# A minibinder against the β-strands of NapD

NapD, here from Pectobacterium, is a chaperone that recognizes the signal peptide of the periplasmic nitrate reductase NapA. The site considered here consists mostly of β-strands, where nonpolar side chains lie among charged ones.

Target sequence: MSTVWHVCSVVVHVKTERMAAVSDVLEKLPNVEVAASDSDTGKMAVVLESDSEDTLLKHIASIRELAGVLAVSLVYHQLDEQSQGEEIP

Starting binder, 93 residues: SNYSDDFEWVLRSLSAFFKKLVKRRLKPKKINKDDFKEILKIILDDDEIIELIIEFLEQMFDLLEMYEDGEIEDEEEIEEKFEEIFEYYLKKQ

Structure prediction before any mutation:
Amino acid sequence: MSTVWHVCSVVVHVKTERMAAVSDVLEKLPNVEVAASDSDTGKMAVVLESDSEDTLLKHIASIRELAGVLAVSLVYHQLDEQSQGEEIP
Amino acid sequence: SNYSDDFEWVLRSLSAFFKKLVKRRLKPKKINKDDFKEILKIILDDDEIIELIIEFLEQMFDLLEMYEDGEIEDEEEIEEKFEEIFEYYLKKQ
């Protein structure tokens, strides 16, 4: 609860015929949101959240292994609030 | 991909990221820009496009700071401003 909350954003590229199936799986994952998608291009903007970096990495790995997923690109990850210089424990 | 399509979807993913920060009321500080550039180079192999994304990111952080400071009080207003910046950069490619 008092640990850093992790938020990351990824771009997922899927075979267009697999978009619906992949989206369905993503919507079942806790703290995963499909923020935008385009069925014509097979691109998805996905945001993942967790109190654990390990959970984020496991979800990303799971997405990459789904049938029809061509690529998962990590765009941005909030690791800390970058307040280290002012308040060091 | 060698397209403006990759640029578009990087911008879309960043926009979604910032909207999530607002919804969660998170207050991240800027991350090391060198680390972010290394991440972008994995996705994009074009320094000019990377610089545009850095400019976009800086403006998004500036808006988030205004929201945290109370200069922008309405969640709907900051989301509208996020969209305006997104559309501006989407057209610059």

The binder's first helix lies along these strands. Its Trp9 rests against NapD's Val11, Ala36 to Asp38 and Lys43 to Ala45, and its middle meets NapD's Val7, Val75 and Tyr76. Farther along, binder Lys20 and Arg24 face the target's glutamates, and the following loop reaches target Trp5 and Gln78.

All structures and binding outcomes here are computational estimates, and none has been measured. Each mutant is built on and compared with the parent, the best binder so far.

## Helix 1 and the strand face

The mutant D5S, F17V, N32D leaves predicted binding about the same and is not kept. Ser5 gives up the salt bridge to NapD's Lys43, while Val17 holds target Val7 and Tyr76 but falls short of Gln78. Position 32 has no steady contact either way. New packing by binder Ala16 and Arg24 may offset the losses.

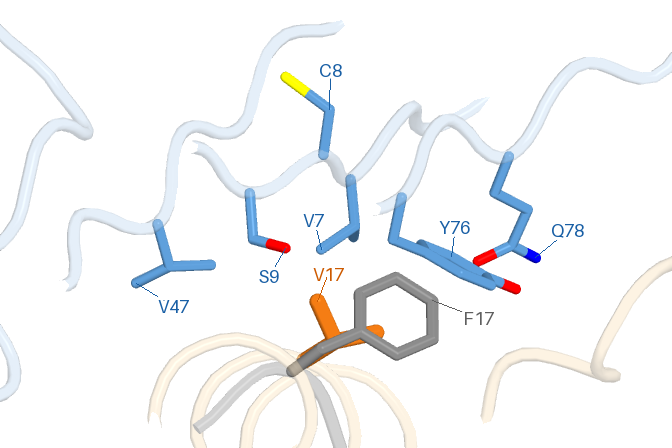
F17V near target Val7, Tyr76 and Gln78, with the old side chain gray, the new one orange and target residues blue. Dashes in these pictures mark polar contacts in a single prediction; the text follows the consensus of the predictions, so the two can differ.

Together, V10I, K20N and K29R are predicted to weaken binding. Ile10 still meets NapD's Val75, and Arg29 hydrogen-bonds to the backbone of target Leu79. However, Lys20 packed on target Val7 and formed salt bridges with Glu33 and Glu49. Neutral Asn20 replaces these with a hydrogen bond to Glu49, probably a poor exchange.

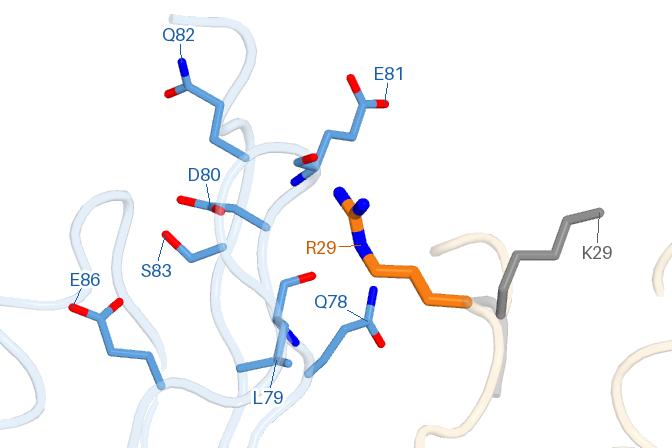
K29R beside target Gln78, Leu79, Asp80 and Glu81.

With D5Y, W9E and A16Y, the binder is far less likely to bind, by the model. No reliable bound arrangement emerges, so the new contacts are unknown. Replacing the broad indole of Trp9 with a carboxylate is a plausible cause, though either tyrosine could contribute.

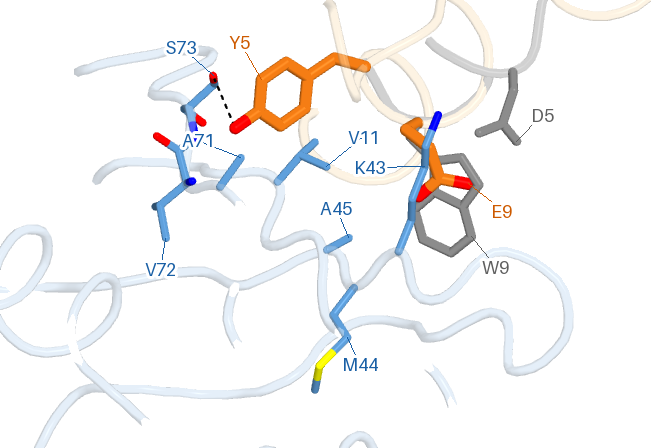
W9E and D5Y, with target Val11, Lys43, Met44 and Ala45.

## Around NapD's Glu33 and Glu49

K20E, R24K and F61W make the modelled interaction much weaker. Lys24 preserves the salt bridge to NapD's Glu49, and Trp61 gains packing on target Tyr76. Glu20, though, puts a negative charge beside target Glu33 and Glu49, presumably turning attraction into repulsion.

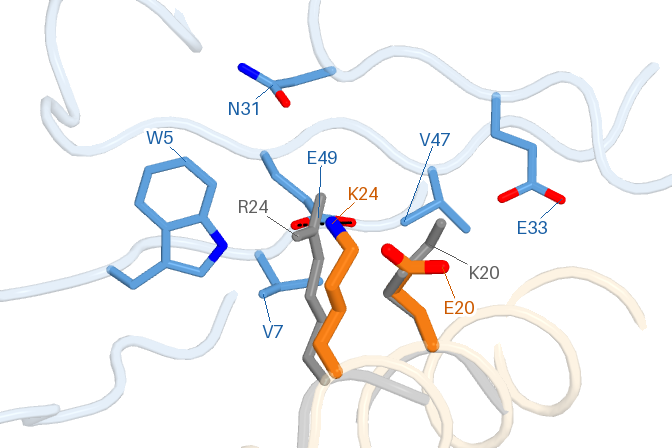
K20E and R24K near target Glu33 and Glu49.

Combining A16G with R24K and F61W also weakens predicted binding. Lys24 retains its salt bridge and Trp61 hydrogen-bonds to NapD's Tyr76, so the contacts do not explain the decline; glycine may destabilize the helix. The loss is smaller than with K20E, which fits the idea of repulsion at position 20.

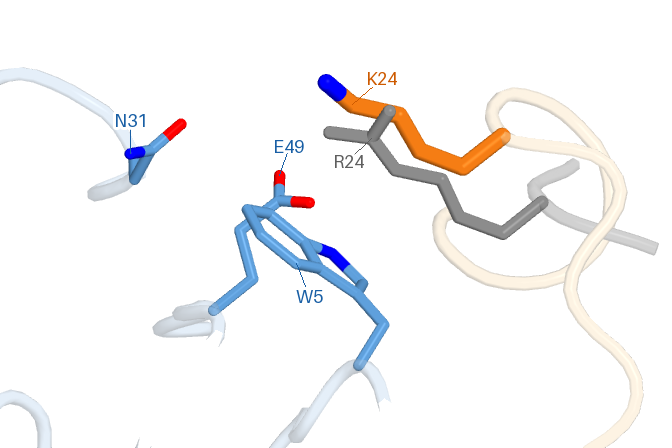
R24K with target Trp5, Asn31 and Glu49.

## From NapD's Val75 to its acidic patch

For V10M, S13L and L26F, the model predicts much weaker binding. Leu13 and Phe26 touch more of NapD than their predecessors, but Met10 only grazes target Val75, and binder Leu14 loses it. Binder Asp5 also loses its salt bridge and, with Asp6, approaches the like charge of target Asp38. The added bulk may shift the helix.

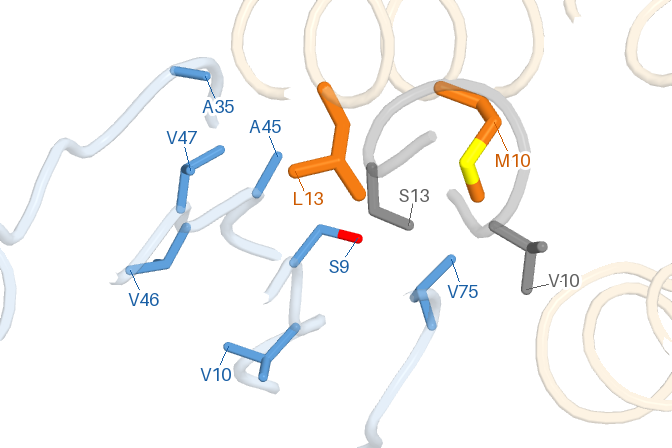
S13L and V10M among target Ser9, Ala45, Val46 and Val75.

The modelled interaction gets weaker with R12L, K20H and I43M. Position 12 remains marginal, and Met43 adds contact with NapD's Val75. His20, mostly uncharged at neutral pH, hydrogen-bonds to target Glu49 but loses the salt bridges and the Val7 contact, much as asparagine did.

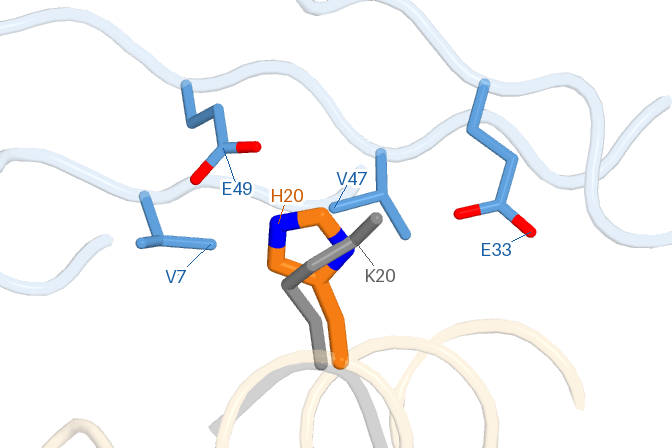
K20H near target Val7, Glu33, Val47 and Glu49.

The mutations D5S, S13A and F18Y are predicted to strengthen binding, and this mutant becomes the parent. Ser5 hydrogen-bonds to NapD's Lys43 in place of the salt bridge. Ala13 keeps the packing on target Val75 and gains a backbone hydrogen bond with Ser9, while Tyr18 has no steady contact. Binder Lys27 and Lys29 also gain hydrogen bonds to target Gln78 and Leu79. Alanine may suit a close-fitting helix, but no single mutation can take the credit.

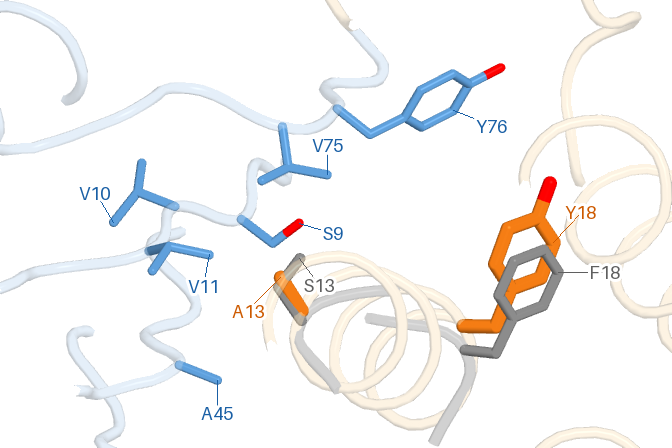
S13A and F18Y with target Ser9, Val75 and Tyr76.

## The middle and end of helix 1

On this parent, F17V, K20T and K29R lower the predicted affinity. Val17 covers less of NapD than phenylalanine did, Thr20 cannot form the salt bridges, and Arg29 loses the hydrogen bonds to target Gln78 and Leu79. Since F17V appeared earlier without a net cost, the polar losses are the likelier explanation.

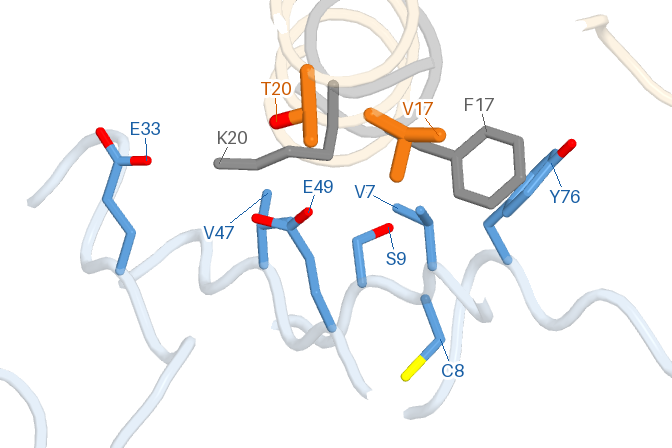
F17V and K20T near target Val7, Glu33, Glu49 and Tyr76.

Pairing F17V and K29R with V10S likewise makes binding less likely, by the model. Ser10 barely reaches NapD's Val75, where valine packed. Arg29 finds a salt bridge with target Asp80, but the loop's backbone hydrogen bonds to target Gln78 disappear. The new ion pair seems unable to make up for these losses.

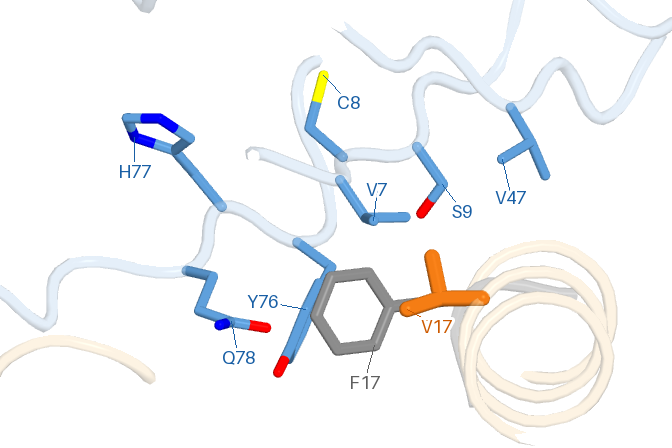
F17V beside target Val7, Ser9, Tyr76 and Gln78.

R12Y, K20P and R24V sharply weaken the modelled interaction, and the binder can no longer be placed with confidence. The mutations remove both positive charges facing NapD's Glu49. Proline also lacks the amide hydrogen that a helix uses, so it may distort the binding surface.

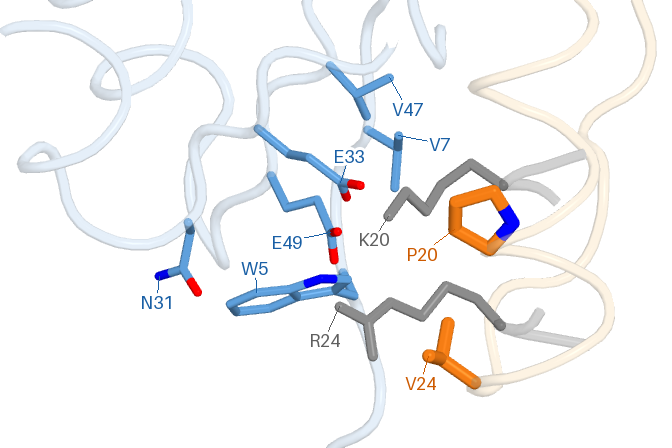
K20P and R24V with target Glu33, Val47 and Glu49.

## Binder position 9 and the nonpolar contacts

A mutant carrying W9E, R24L and K29F is predicted to bind far more weakly. Glu9 retains only the NapD Val11 and Lys43 contacts from tryptophan's footprint, and it sits near negatively charged target Asp38. Leu24 forfeits a salt bridge, while Phe29 packs along target Gln78 to Asp80. Lost packing and repulsion at position 9 probably both matter.

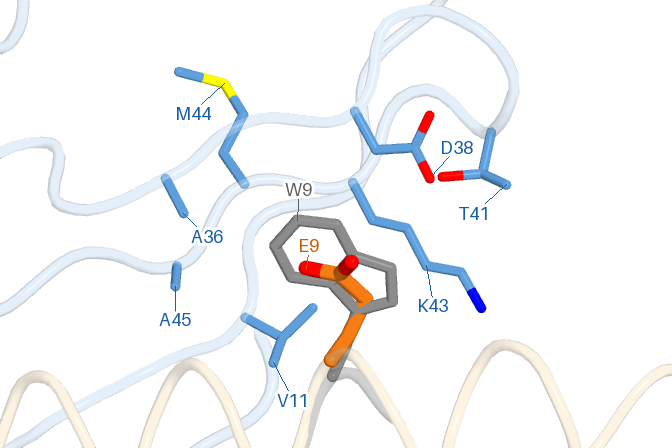
W9E among target Val11, Asp38, Lys43 and Ala45.

Predicted affinity falls steeply with L14M, L21E and K29R. Met14 keeps NapD's Val75 but loses Tyr76, Glu21 largely withdraws from target Val7, and Arg29 again lacks the parent's hydrogen bonds. A carboxylate is probably ill suited to the greasy spot that Leu21 occupied.

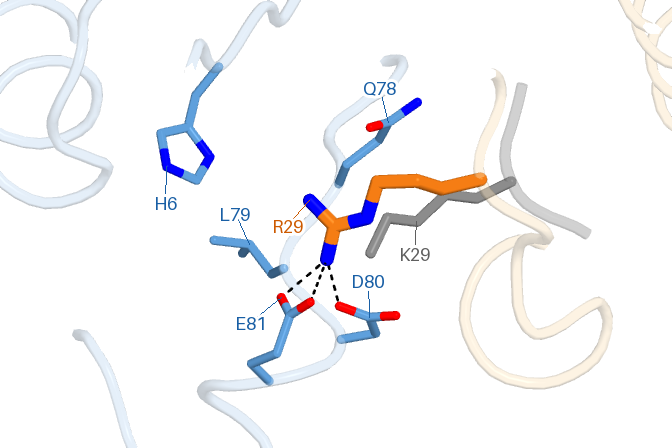
K29R near target Gln78, Leu79 and Asp80.

Introducing W9Q, A16Y and I31M leaves the binder much less likely to bind, by the model. Gln9 hydrogen-bonds to the backbone of NapD's Ala45 but covers far less than tryptophan. Tyr16 and Met31 gain packing on target Ala35 and Tyr76, yet binder Ala13 loses its hydrogen bond. Because glutamine is neutral, the result suggests that position 9 needs nonpolar area as well as freedom from repulsion.

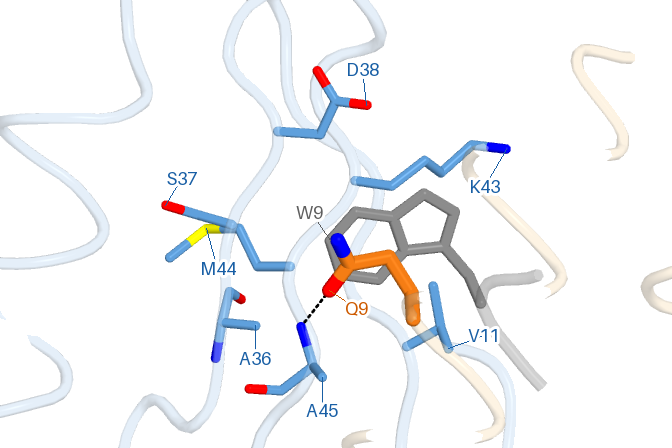
W9Q with target Val11, Ala36, Lys43 and Ala45.

## NapD's Tyr76 and the binder loop

F17A, R24L and L57I bring no appreciable change in predicted binding, and the parent stays. Ala17 touches only NapD's Tyr76, Leu24 loses the salt bridge to target Glu49, and Ile57 leaves the interface. Binder Tyr18 now packs on Tyr76, perhaps compensating. Neither the ring at position 17 nor the charge at 24 appears essential.

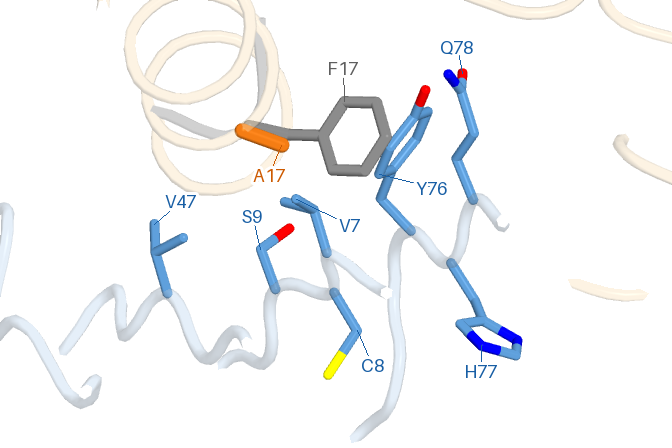
F17A near target Val7, Tyr76 and Gln78.

The modelled interaction becomes much weaker with L26D, K27S and I43L. Leu43 still packs on NapD's Ser73, but Asp26 loses leucine's contact with target Trp5, and Ser27 loses the backbone hydrogen bond to target Gln78. The binder loop seems to have lost an anchor.

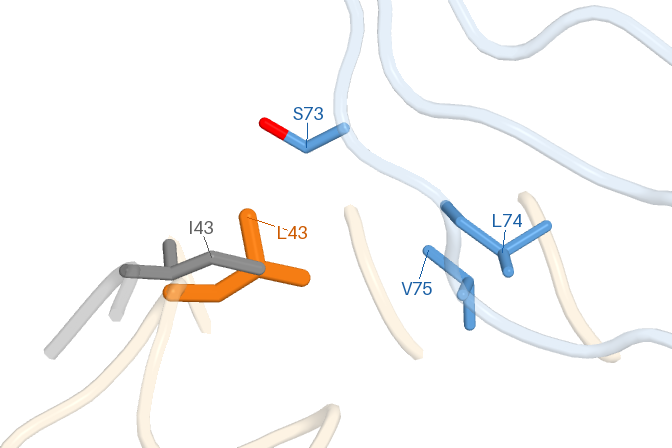
I43L beside target Ser73, Leu74 and Val75.

V10E, L26F and K27E are also predicted to weaken binding greatly. Phe26 spreads over NapD's Trp5, Val7 and Asp80, but binder positions 27 and 29 lose their backbone hydrogen bonds to target Gln78. Glu10 still touches target Val75, where bringing a charge against a nonpolar surface is probably costly.

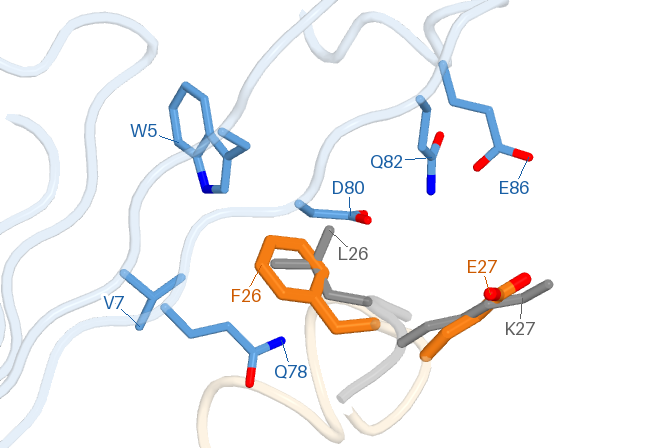
L26F and K27E with target Trp5, Val7, Gln78 and Asp80.

## Along the length of helix 1

With D6Y, L14I and F17V, the modelled interaction gets stronger, and the mutant becomes the parent. Tyr6 trades a salt bridge for packing on NapD's Val11 and Lys43. Ile14 preserves leucine's contacts, Val17 reaches target Ser9, and binder Tyr18 now packs on and hydrogen-bonds to target Tyr76. These gains appear to outweigh some lost hydrogen bonds in the loop. F17V has accompanied neutral and poorer outcomes too, so the credit belongs to the combination.

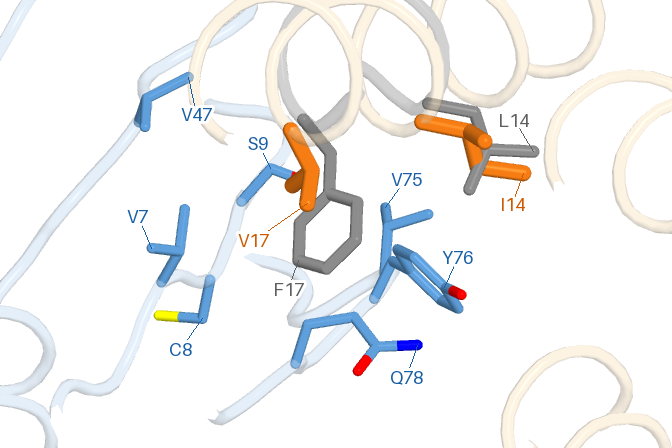
F17V and L14I among target Val7, Ser9, Val75 and Tyr76.

Adding V10S, K20T and K23R causes a large drop in predicted affinity. Arg23 forms a new salt bridge with NapD's Glu33, but Thr20 loses lysine's salt bridges and Ser10 scarcely touches target Val75. A nearby positive charge apparently cannot cover both losses.

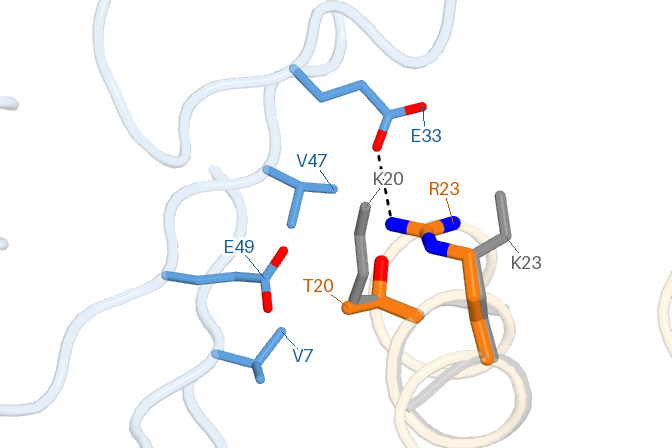
K20T and K23R near target Glu33 and Glu49.

## The interface as a whole

The best design carries D5S, D6Y, S13A, L14I, F17V and F18Y, all in helix 1. Its interface is modelled with confidence, and it is predicted to bind far more strongly than the starting binder.

Its sequence: SNYSSYFEWVLRAISAVYKKLVKRRLKPKKINKDDFKEILKIILDDDEIIELIIEFLEQMFDLLEMYEDGEIEDEEEIEEKFEEIFEYYLKKQ

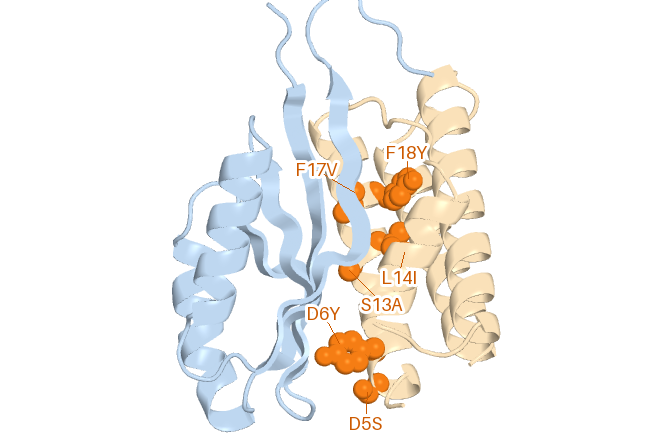
The whole complex, with the target pale blue, the binder pale orange and side chains that differ from the start as orange spheres.

Although mutations were always tested in groups, some patterns recur. The predictions favor a large aromatic at binder position 9, spread over NapD's Val11, Ala36 and Ala45. They also favor lysine at position 20, whose hydrocarbon stem can rest on target Val7 and Val47 while its charge meets Glu33 and Glu49. Every mutant that replaces either residue fares worse in the model.

Between these anchors, the favored binder has compact nonpolar side chains against NapD's Val7, Val75 and Tyr76: Val10, Ala13, Ile14 and Leu21, with Val17 at a more tolerant position. Its Ser5 and Tyr6 engage target Lys43, and its Tyr18 pairs with target Tyr76. In the loop, the predictions favor leucine at 26 against target Trp5 and backbone hydrogen bonds around target Gln78.

They disfavor acidic side chains facing NapD's Asp38, Glu33 or Glu49, polar replacements at binder positions 9, 10, 21 and 26, proline within helix 1, and added bulk that gains local contacts at the expense of the fit elsewhere.